The target is a nucleotidyltransferase domain-containing protein from Cyanobacteriota.

Target sequence: MPSTQPRRKLLTILTPLREYLQQEYQERLDRIILFGSHARDEATDTSDIDVLIVLEDPVNASEELRRTSQFIAQLCLDHNLLISRLFMGRSRFETENSPLLRNIRSDGIVL

Starting minibinder sequence: SEREEEIARQKYLLKLAKERRRNVEEGKSKQYVGPEDSEDAIEQYDLPIDRLKSLLIENGQTDFVNQ

A model of the two together, with the target as the first chain:
């Protein structure tokens, strides 16, 4: 069974990320979706990890970015890569038909 | 040494975070980000950049931070 270094490193990062978000948001957390090159199995060792975090409405994305910044920054330092995150309310996620969300719905992996 | 490796890691990530932030600002991000999300996509780098700058200053790297 082939296993690439990016996929193995990915799991060591995504597991504590998911645990942190579940603990921080609990029932407010609707889903976490990996997208971008890692979701398409096209990532290299230096590829950023792209995640969409869907929360129950209402969502102030700027507030949630600030709330999670310390944990995300430390996780990036521990693993020598960047995590790109975007927050969105469930209502927007379910109704918006943008190129971004079409790509995420097509290629994204729910964590 | 561990400290030298840590400083190298911090420098690398600071450079990378600034590059990613700039790419989003300029519409050159690898991930397509529409106008509704671009401000959030930029903002996510502000605190990590500030934290990395602070760590580098604590490690005596003020000249690098101020370039």
């Amino acid at each position: 069974m082939p296993s690439t270094q990016p996929r193995r490193k990915l799991l060591t990062i995504l597991t504590p990320l998911r645990e942190y978000l579940q603990q921080e948001y609990q029932e407010r957390l609707d889903r976490i979706i990996l997208f971008g090159s890692h979701a398409r199995d096209e990532a290299t060792d230096t590829s950023d990890i792209d995640v969409l975090i869907v929360l129950e409405d209402p969502v102030n994305a700027s507030e949630e970015l600030r709330r999670t910044s310390q944990f995300i920054a430390q996780l990036c330092l521990d693993h020598n890569l960047l995590i790109s995150r975007l927050f969105m309310g469930r209502s927007r996620f379910e109704t918006e038909n943008s190129p971004l969300l079409r790509n995420i719905r097509s290629d994204g992996i729910v964590l | 040494s561990e400290r030298e490796e840590e400083i190298a890691r911090q420098k690398y990530l600071l450079k990378l975070a600034k590059e990613r932030r700039r790419n989003v600002e300029e519409g050159k991000s690898k991930q397509y980000v529409g106008p509704e999300d671009s401000e959030d996509a930029i903002e996510q780098y502000d605190l990590p950049i500030d934290r990395l700058k602070s760590l580098l200053i604590e490690n005596g790297q003020t000249d690098f931070v101020n370039q």

All structures and outcomes described here are computed, and none rests on a measurement.

## Variant 1: Y45D

Tyr45, in binder helix 2, only grazes target Leu82 and Ser84. With Y45D in the binder, predicted binding is much worse than for the parent, the best design so far. The variant cannot be placed reliably on the target, possibly because a short acid replaces a ring beside a hydrophobic residue. The starting design remains the parent.

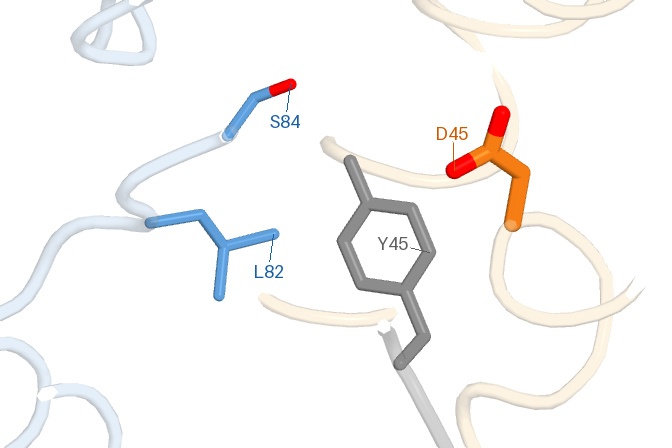
Y45D overlaid on the parent's pose, with the old side chain gray, the new one orange, and target Leu82 and Ser84 blue. These views use one predicted model apiece and draw its polar contacts as dashes; the text follows the consensus of the predictions, so the two can differ.

## Variant 2: Q44N

Binder Gln44, in helix 2, lies against target Leu65 and Ser84 and hydrogen-bonds to Ser84 and the Arg85 backbone. Once Q44N is in the sequence, affinity is expected to be about the same. The shorter amide loses Leu65 but still bonds to Ser84 and Arg85, which may be what matters most. The parent is unchanged.

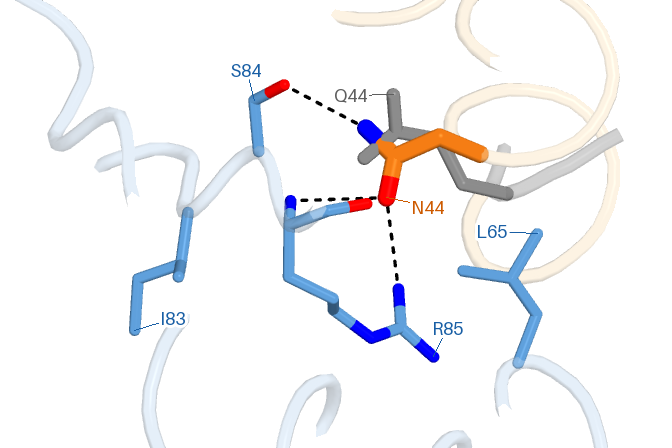
Q44N with target Leu65, Ile83, Ser84 and Arg85.

## Variant 3: Y45N

Y45N puts a neutral amide in place of the binder ring that skims target Leu82 and Ser84. This variant is predicted to bind far more loosely and is set aside. Its placement is uncertain, as with aspartate, suggesting that loss of the ring matters more than charge.

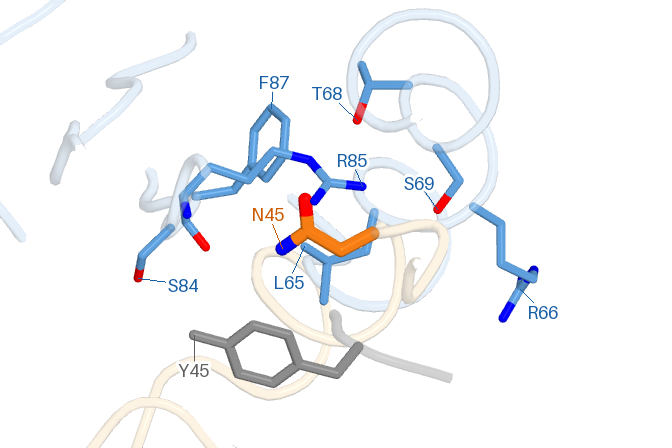
Y45N overlaid on the parent's pose, with target Leu65, Arg66, Thr68, Ser69, Ser84, Arg85 and Phe87.

## Variant 4: R9Y

Arg9, in binder helix 1, rests against Asn80 in a target loop. The computed verdict on R9Y is a large loss of binding, so arginine stays. No dependable complex emerges. A rigid ring may suit this polar spot less well than a flexible cation, though the original contact hardly explains so large an effect.

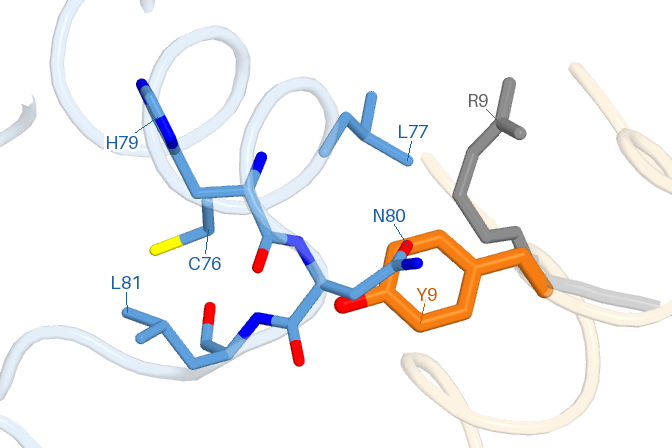
R9Y overlaid on the parent's pose, with target Cys76, Leu77, His79, Asn80 and Leu81.

## Variant 5: L13A

Binder Leu13, in helix 1, nestles against target Leu77, Asn80 and Leu81. With L13A in the sequence, predicted affinity is far lower, and leucine is retained. The variant has no well-defined binding mode, probably because a methyl group cannot cover this largely hydrophobic patch.

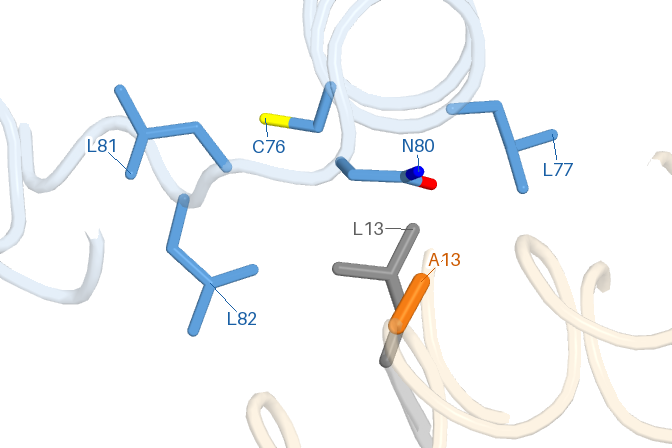
L13A with target Cys76, Leu77, Asn80, Leu81 and Leu82.

## Variant 6: L55W

Leu55, in binder helix 2, makes marginal contact with target Leu77. The L55W variant is expected to hold the target much more loosely and is dropped. Its position on the target is unresolved. The bulky indole may crowd the interface or disturb the binder's own packing.

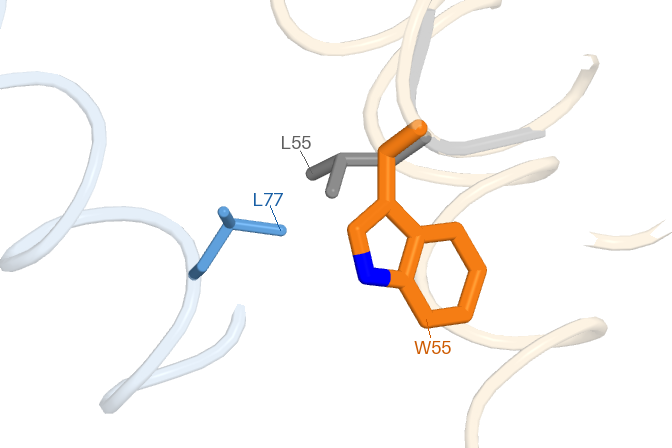
L55W overlaid on the parent's pose, with target Leu77.

## Variant 7: Y32W

Tyr32, in the loop between the binder's helices, leans on target Pro99. With Y32W in the binder, predicted binding holds roughly steady, and the parent stands. Tryptophan gives up Pro99 and only brushes target Leu100, which suggests that the Pro99 contact contributes little.

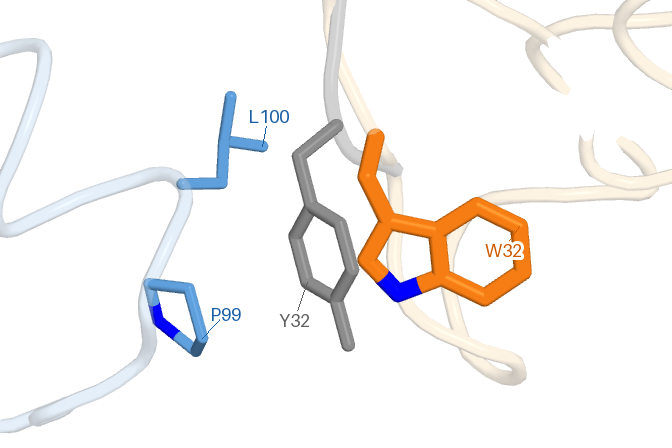
Y32W with target Pro99 and Leu100.

## Variant 8: R20V

Binder Arg20, in helix 1, contacts target strand residues Leu82 and loop residue Asp48, forming a salt bridge with the latter. Once R20V is present, computed affinity is far lower, so the mutation is discarded. No reliable pose is found. Valine probably lacks the reach and polarity for this site, and its branching is less favorable in a helix.

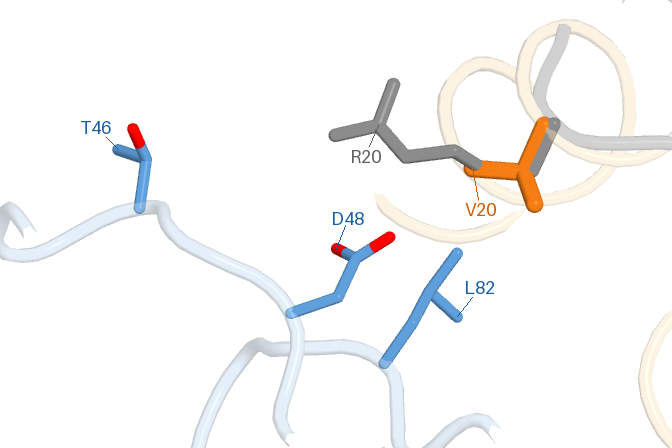
R20V overlaid on the parent's pose, with target Thr46, Asp48 and Leu82.

## Variant 9: R51F

Arg51, in binder helix 2, hydrogen-bonds to Gln74 on a target helix. The R51F variant is predicted to bind about as before and is not carried forward. Phenylalanine lies against target Gln70 and Ala73, while binder Asp40 gains a salt bridge to target Arg92. These contacts may offset the lost hydrogen bond.

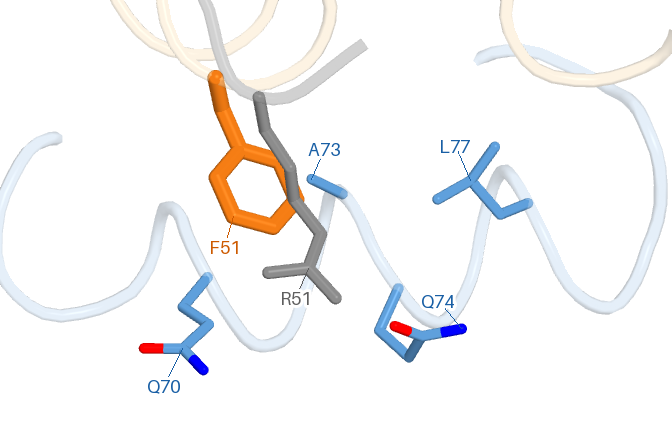
R51F with target Gln70, Ala73, Gln74 and Leu77.

## Variant 10: R20Q

R20Q removes the charge that pairs binder Arg20 with target Asp48. The modelled verdict is little change in binding, and the parent is kept. Glutamine loses the salt bridge yet still contacts target Asp48 and Leu82. Taken with valine, this suggests that a long polar side chain matters more than charge.

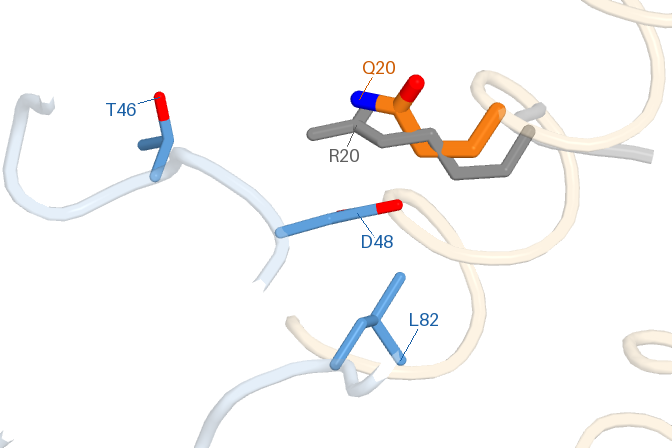
R20Q with target Thr46, Asp48 and Leu82.

## Variant 11: E43W

Binder Glu43, in helix 2, touches target Ser62 and Leu65, with a hydrogen bond to Ser62 and a salt bridge to Arg66. Once E43W is in the sequence, predicted affinity is lower, so glutamate stays. Tryptophan contacts the same residues without either polar interaction, and its added surface apparently does not compensate.

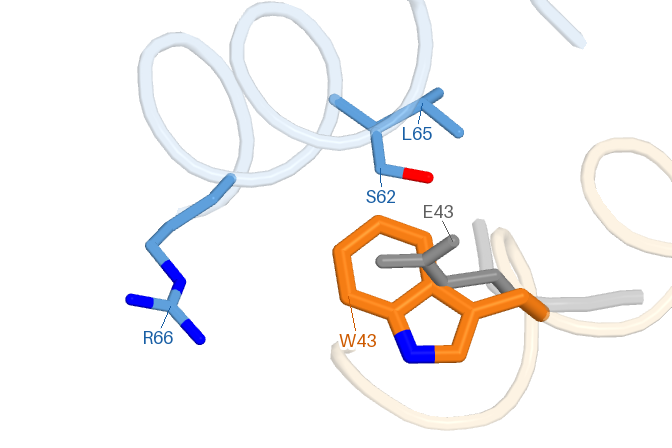
E43W with target Ser62, Leu65 and Arg66.

## Variant 12: Y32P

Y32P substitutes proline for the binder loop tyrosine that rests on target Pro99. The variant is predicted to bind more tightly and becomes the parent. Pro32 only grazes target Leu100, so direct contacts do not explain the gain. Tryptophan makes a similar contact without benefit, suggesting that proline helps by restricting the loop's backbone.

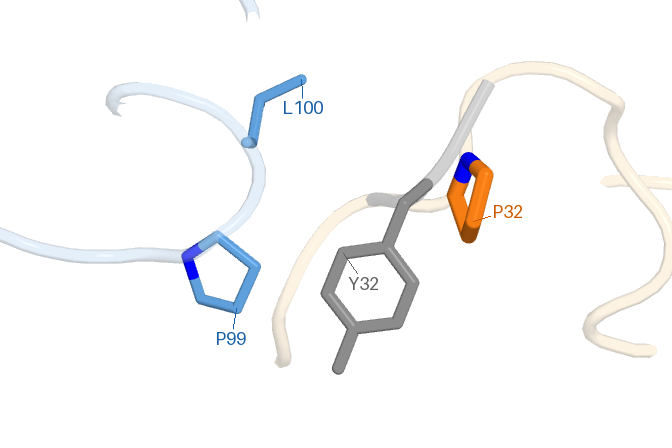
Y32P with target Pro99 and Leu100.

## Variant 13: E36Y

In the new parent, binder loop residue Glu36 sits near the like charge of target Glu96. With E36Y in the binder, computed binding worsens sharply, and the mutation is rejected. The complex cannot be modelled with confidence. Any relief of repulsion seems outweighed, perhaps by the loss of an acid in the vicinity of target Arg92.

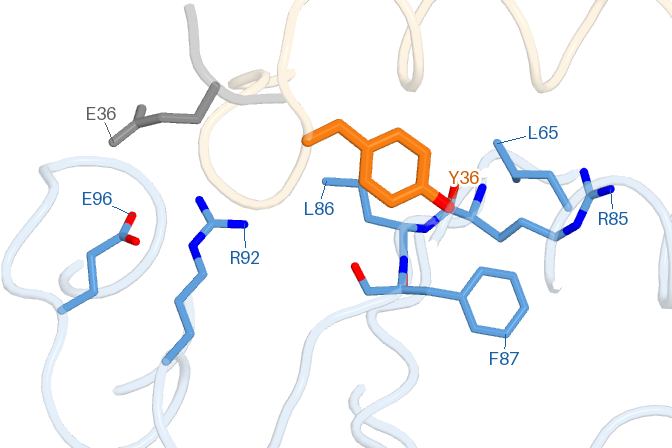
E36Y overlaid on the parent's pose, with target Leu65, Arg85, Leu86, Phe87, Arg92 and Glu96.

## Variant 14: L13Y

L13Y enlarges the binder side chain that meets target Leu77, Asn80 and Leu81. With this mutation, affinity is expected to be far lower, and leucine remains. Tyrosine keeps those contacts and adds hydrogen bonds to the Asn80 and Leu81 backbone, but binder Tyr12 and Ala17 lose contact with target Asn80 and Leu82, respectively. The ring may displace helix 1, so the site appears to need something between alanine and tyrosine in size.

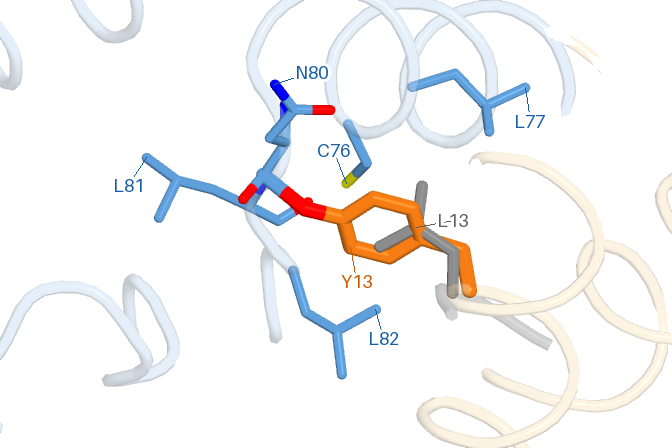
L13Y with target Cys76, Leu77, Asn80, Leu81 and Leu82.

## Variant 15: E36P

E36P replaces the binder acid near target Glu96 with proline. The variant is predicted to bind far more loosely and is not kept. Pro36 makes no persistent target contact. Among other shifts, binder Gln31 gains a hydrogen bond to target Ser84, and binder Glu43 leaves target Leu65. Since tyrosine also fares badly, losing glutamate is a likelier cause than proline's rigidity alone.

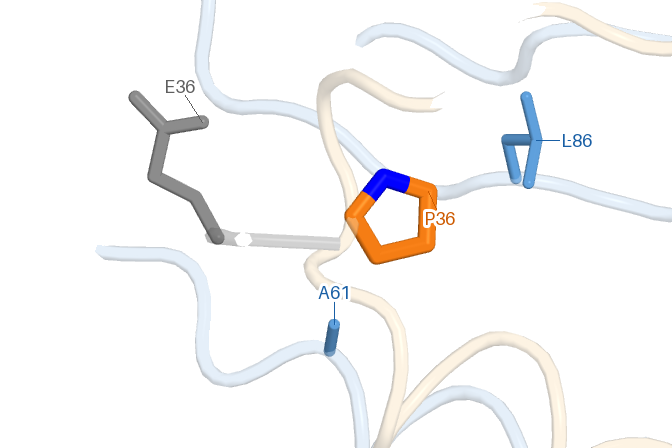
E36P, with the parent overlaid on the variant's pose, and target Ala61 and Leu86.

## Variant 16: Q44E

Q44E converts the binder amide that bonds to target Ser84 and the Arg85 backbone into an acid. The predicted verdict is much weaker binding, so glutamine is retained. No trustworthy pose results. Unlike glutamine and the tolerated asparagine, a charged glutamate side chain cannot donate a hydrogen bond, and it is probably costly to bury against this strand.

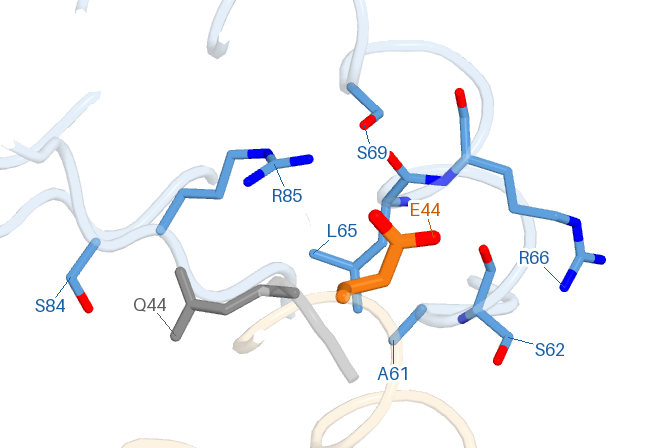
Q44E overlaid on the parent's pose, with target Ala61, Ser62, Leu65, Arg66, Ser69, Ser84 and Arg85.

## Variant 17: Y45F

Y45F removes just the hydroxyl from binder Tyr45, which lightly touches target Leu82 and Ser84. Once it is in the sequence, computed affinity is lower, and tyrosine stays. Phenylalanine skims only Leu82; binder Gln31 loses target Phe35, while binder Pro32 settles against target Leu100. The milder loss than with aspartate or asparagine, albeit from a different parent, suggests that both ring and hydroxyl contribute.

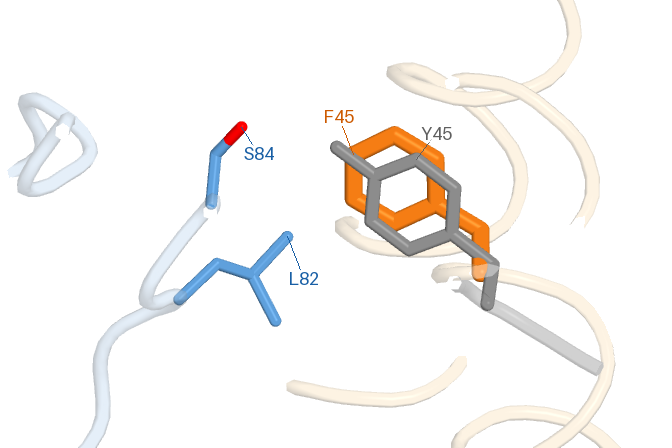
Y45F with target Leu82 and Ser84.

## Variant 18: Y12R

Tyr12, in binder helix 1, lies against target Asn80. The Y12R variant is predicted to bind far more tightly and becomes the parent, retaining Y32P. Arg12 scarcely reaches Asn80. Elsewhere, binder Leu13 gains contact with target Leu82, binder Asp37 meets target Leu86, and binder Asp40 replaces Glu43 in hydrogen bonding to target Ser62. Asp37 also moves clear of target Glu96. The benefit may therefore come from a reseating of the binder.

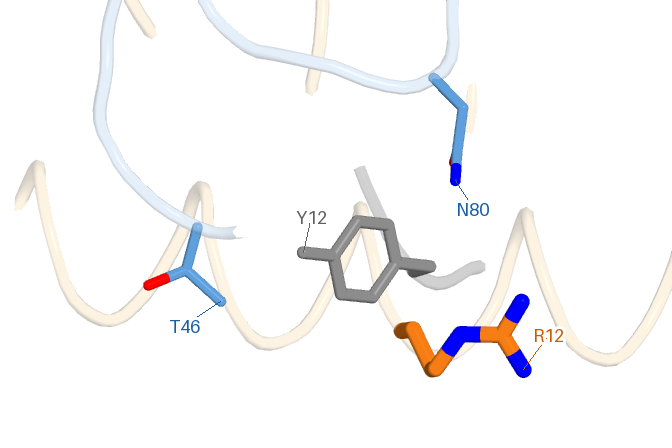
Y12R with target Thr46 and Asn80.

## Variant 19: V33L

Binder loop residue Val33 makes slight contact with target Leu100. With V33L in the binder, modelled binding worsens, and valine is kept. Leucine brushes target Leu86 and Leu100, and binder Arg12 gains hydrogen bonds to target Asn80. However, binder Ala17 and Arg20 leave target Leu82, and binder Glu36 loses a salt bridge to target Arg92. The larger side chain may shift the binder away from these contacts.

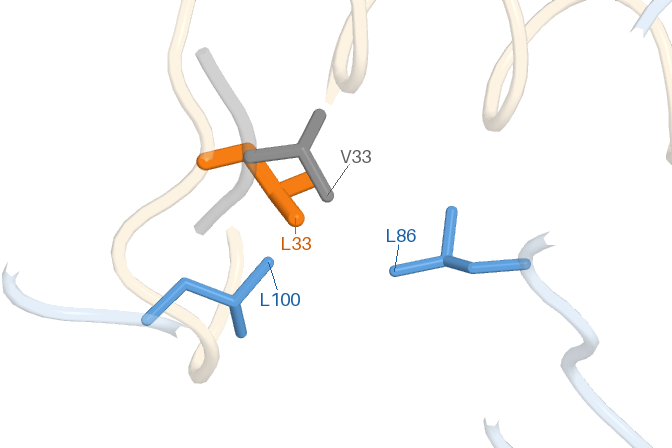
V33L with target Leu86 and Leu100.

## Final design and interface preferences

The best design is variant 18, carrying Y12R/Y32P. It is predicted to bind far better than the starting design, and its interface is modelled with confidence.

Final sequence: SEREEEIARQKRLLKLAKERRRNVEEGKSKQPVGPEDSEDAIEQYDLPIDRLKSLLIENGQTDFVNQ

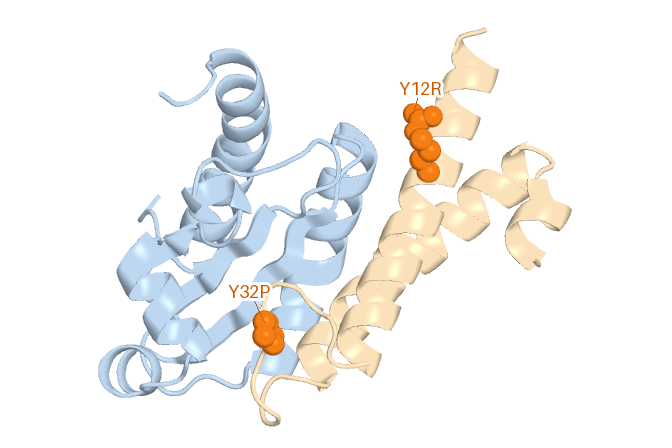
The final complex, with the target pale blue, the binder pale orange and the Y12R/Y32P side chains as orange spheres.

The predictions favor a binder whose first helix covers the target from Leu77 to Leu82 and reaches Asp48. This calls for a medium-sized aliphatic residue at binder position 13, a long polar one at 20, and arginine over tyrosine at 9 and 12. In helix 2, they favor glutamate at 43, a neutral amide at 44 facing target Ser84 and Arg85, and tyrosine at 45, which hydrogen-bonds to target Asp48 in the final model. Position 51 accepts arginine or phenylalanine. The preferred binder loop has proline at 32, valine at 33 and glutamate at 36, which joins Asp37 in pairing with target Arg92.

The predictions disfavor large aromatic residues at binder positions 13, 43 and 55, small side chains at 13, 20 and 45, an acid at 44, and removing Glu36 merely because a like charge lies nearby. Both favorable mutations reduce their own residue's contact with the target, so a mutation is best judged by its predicted effect on the whole interface.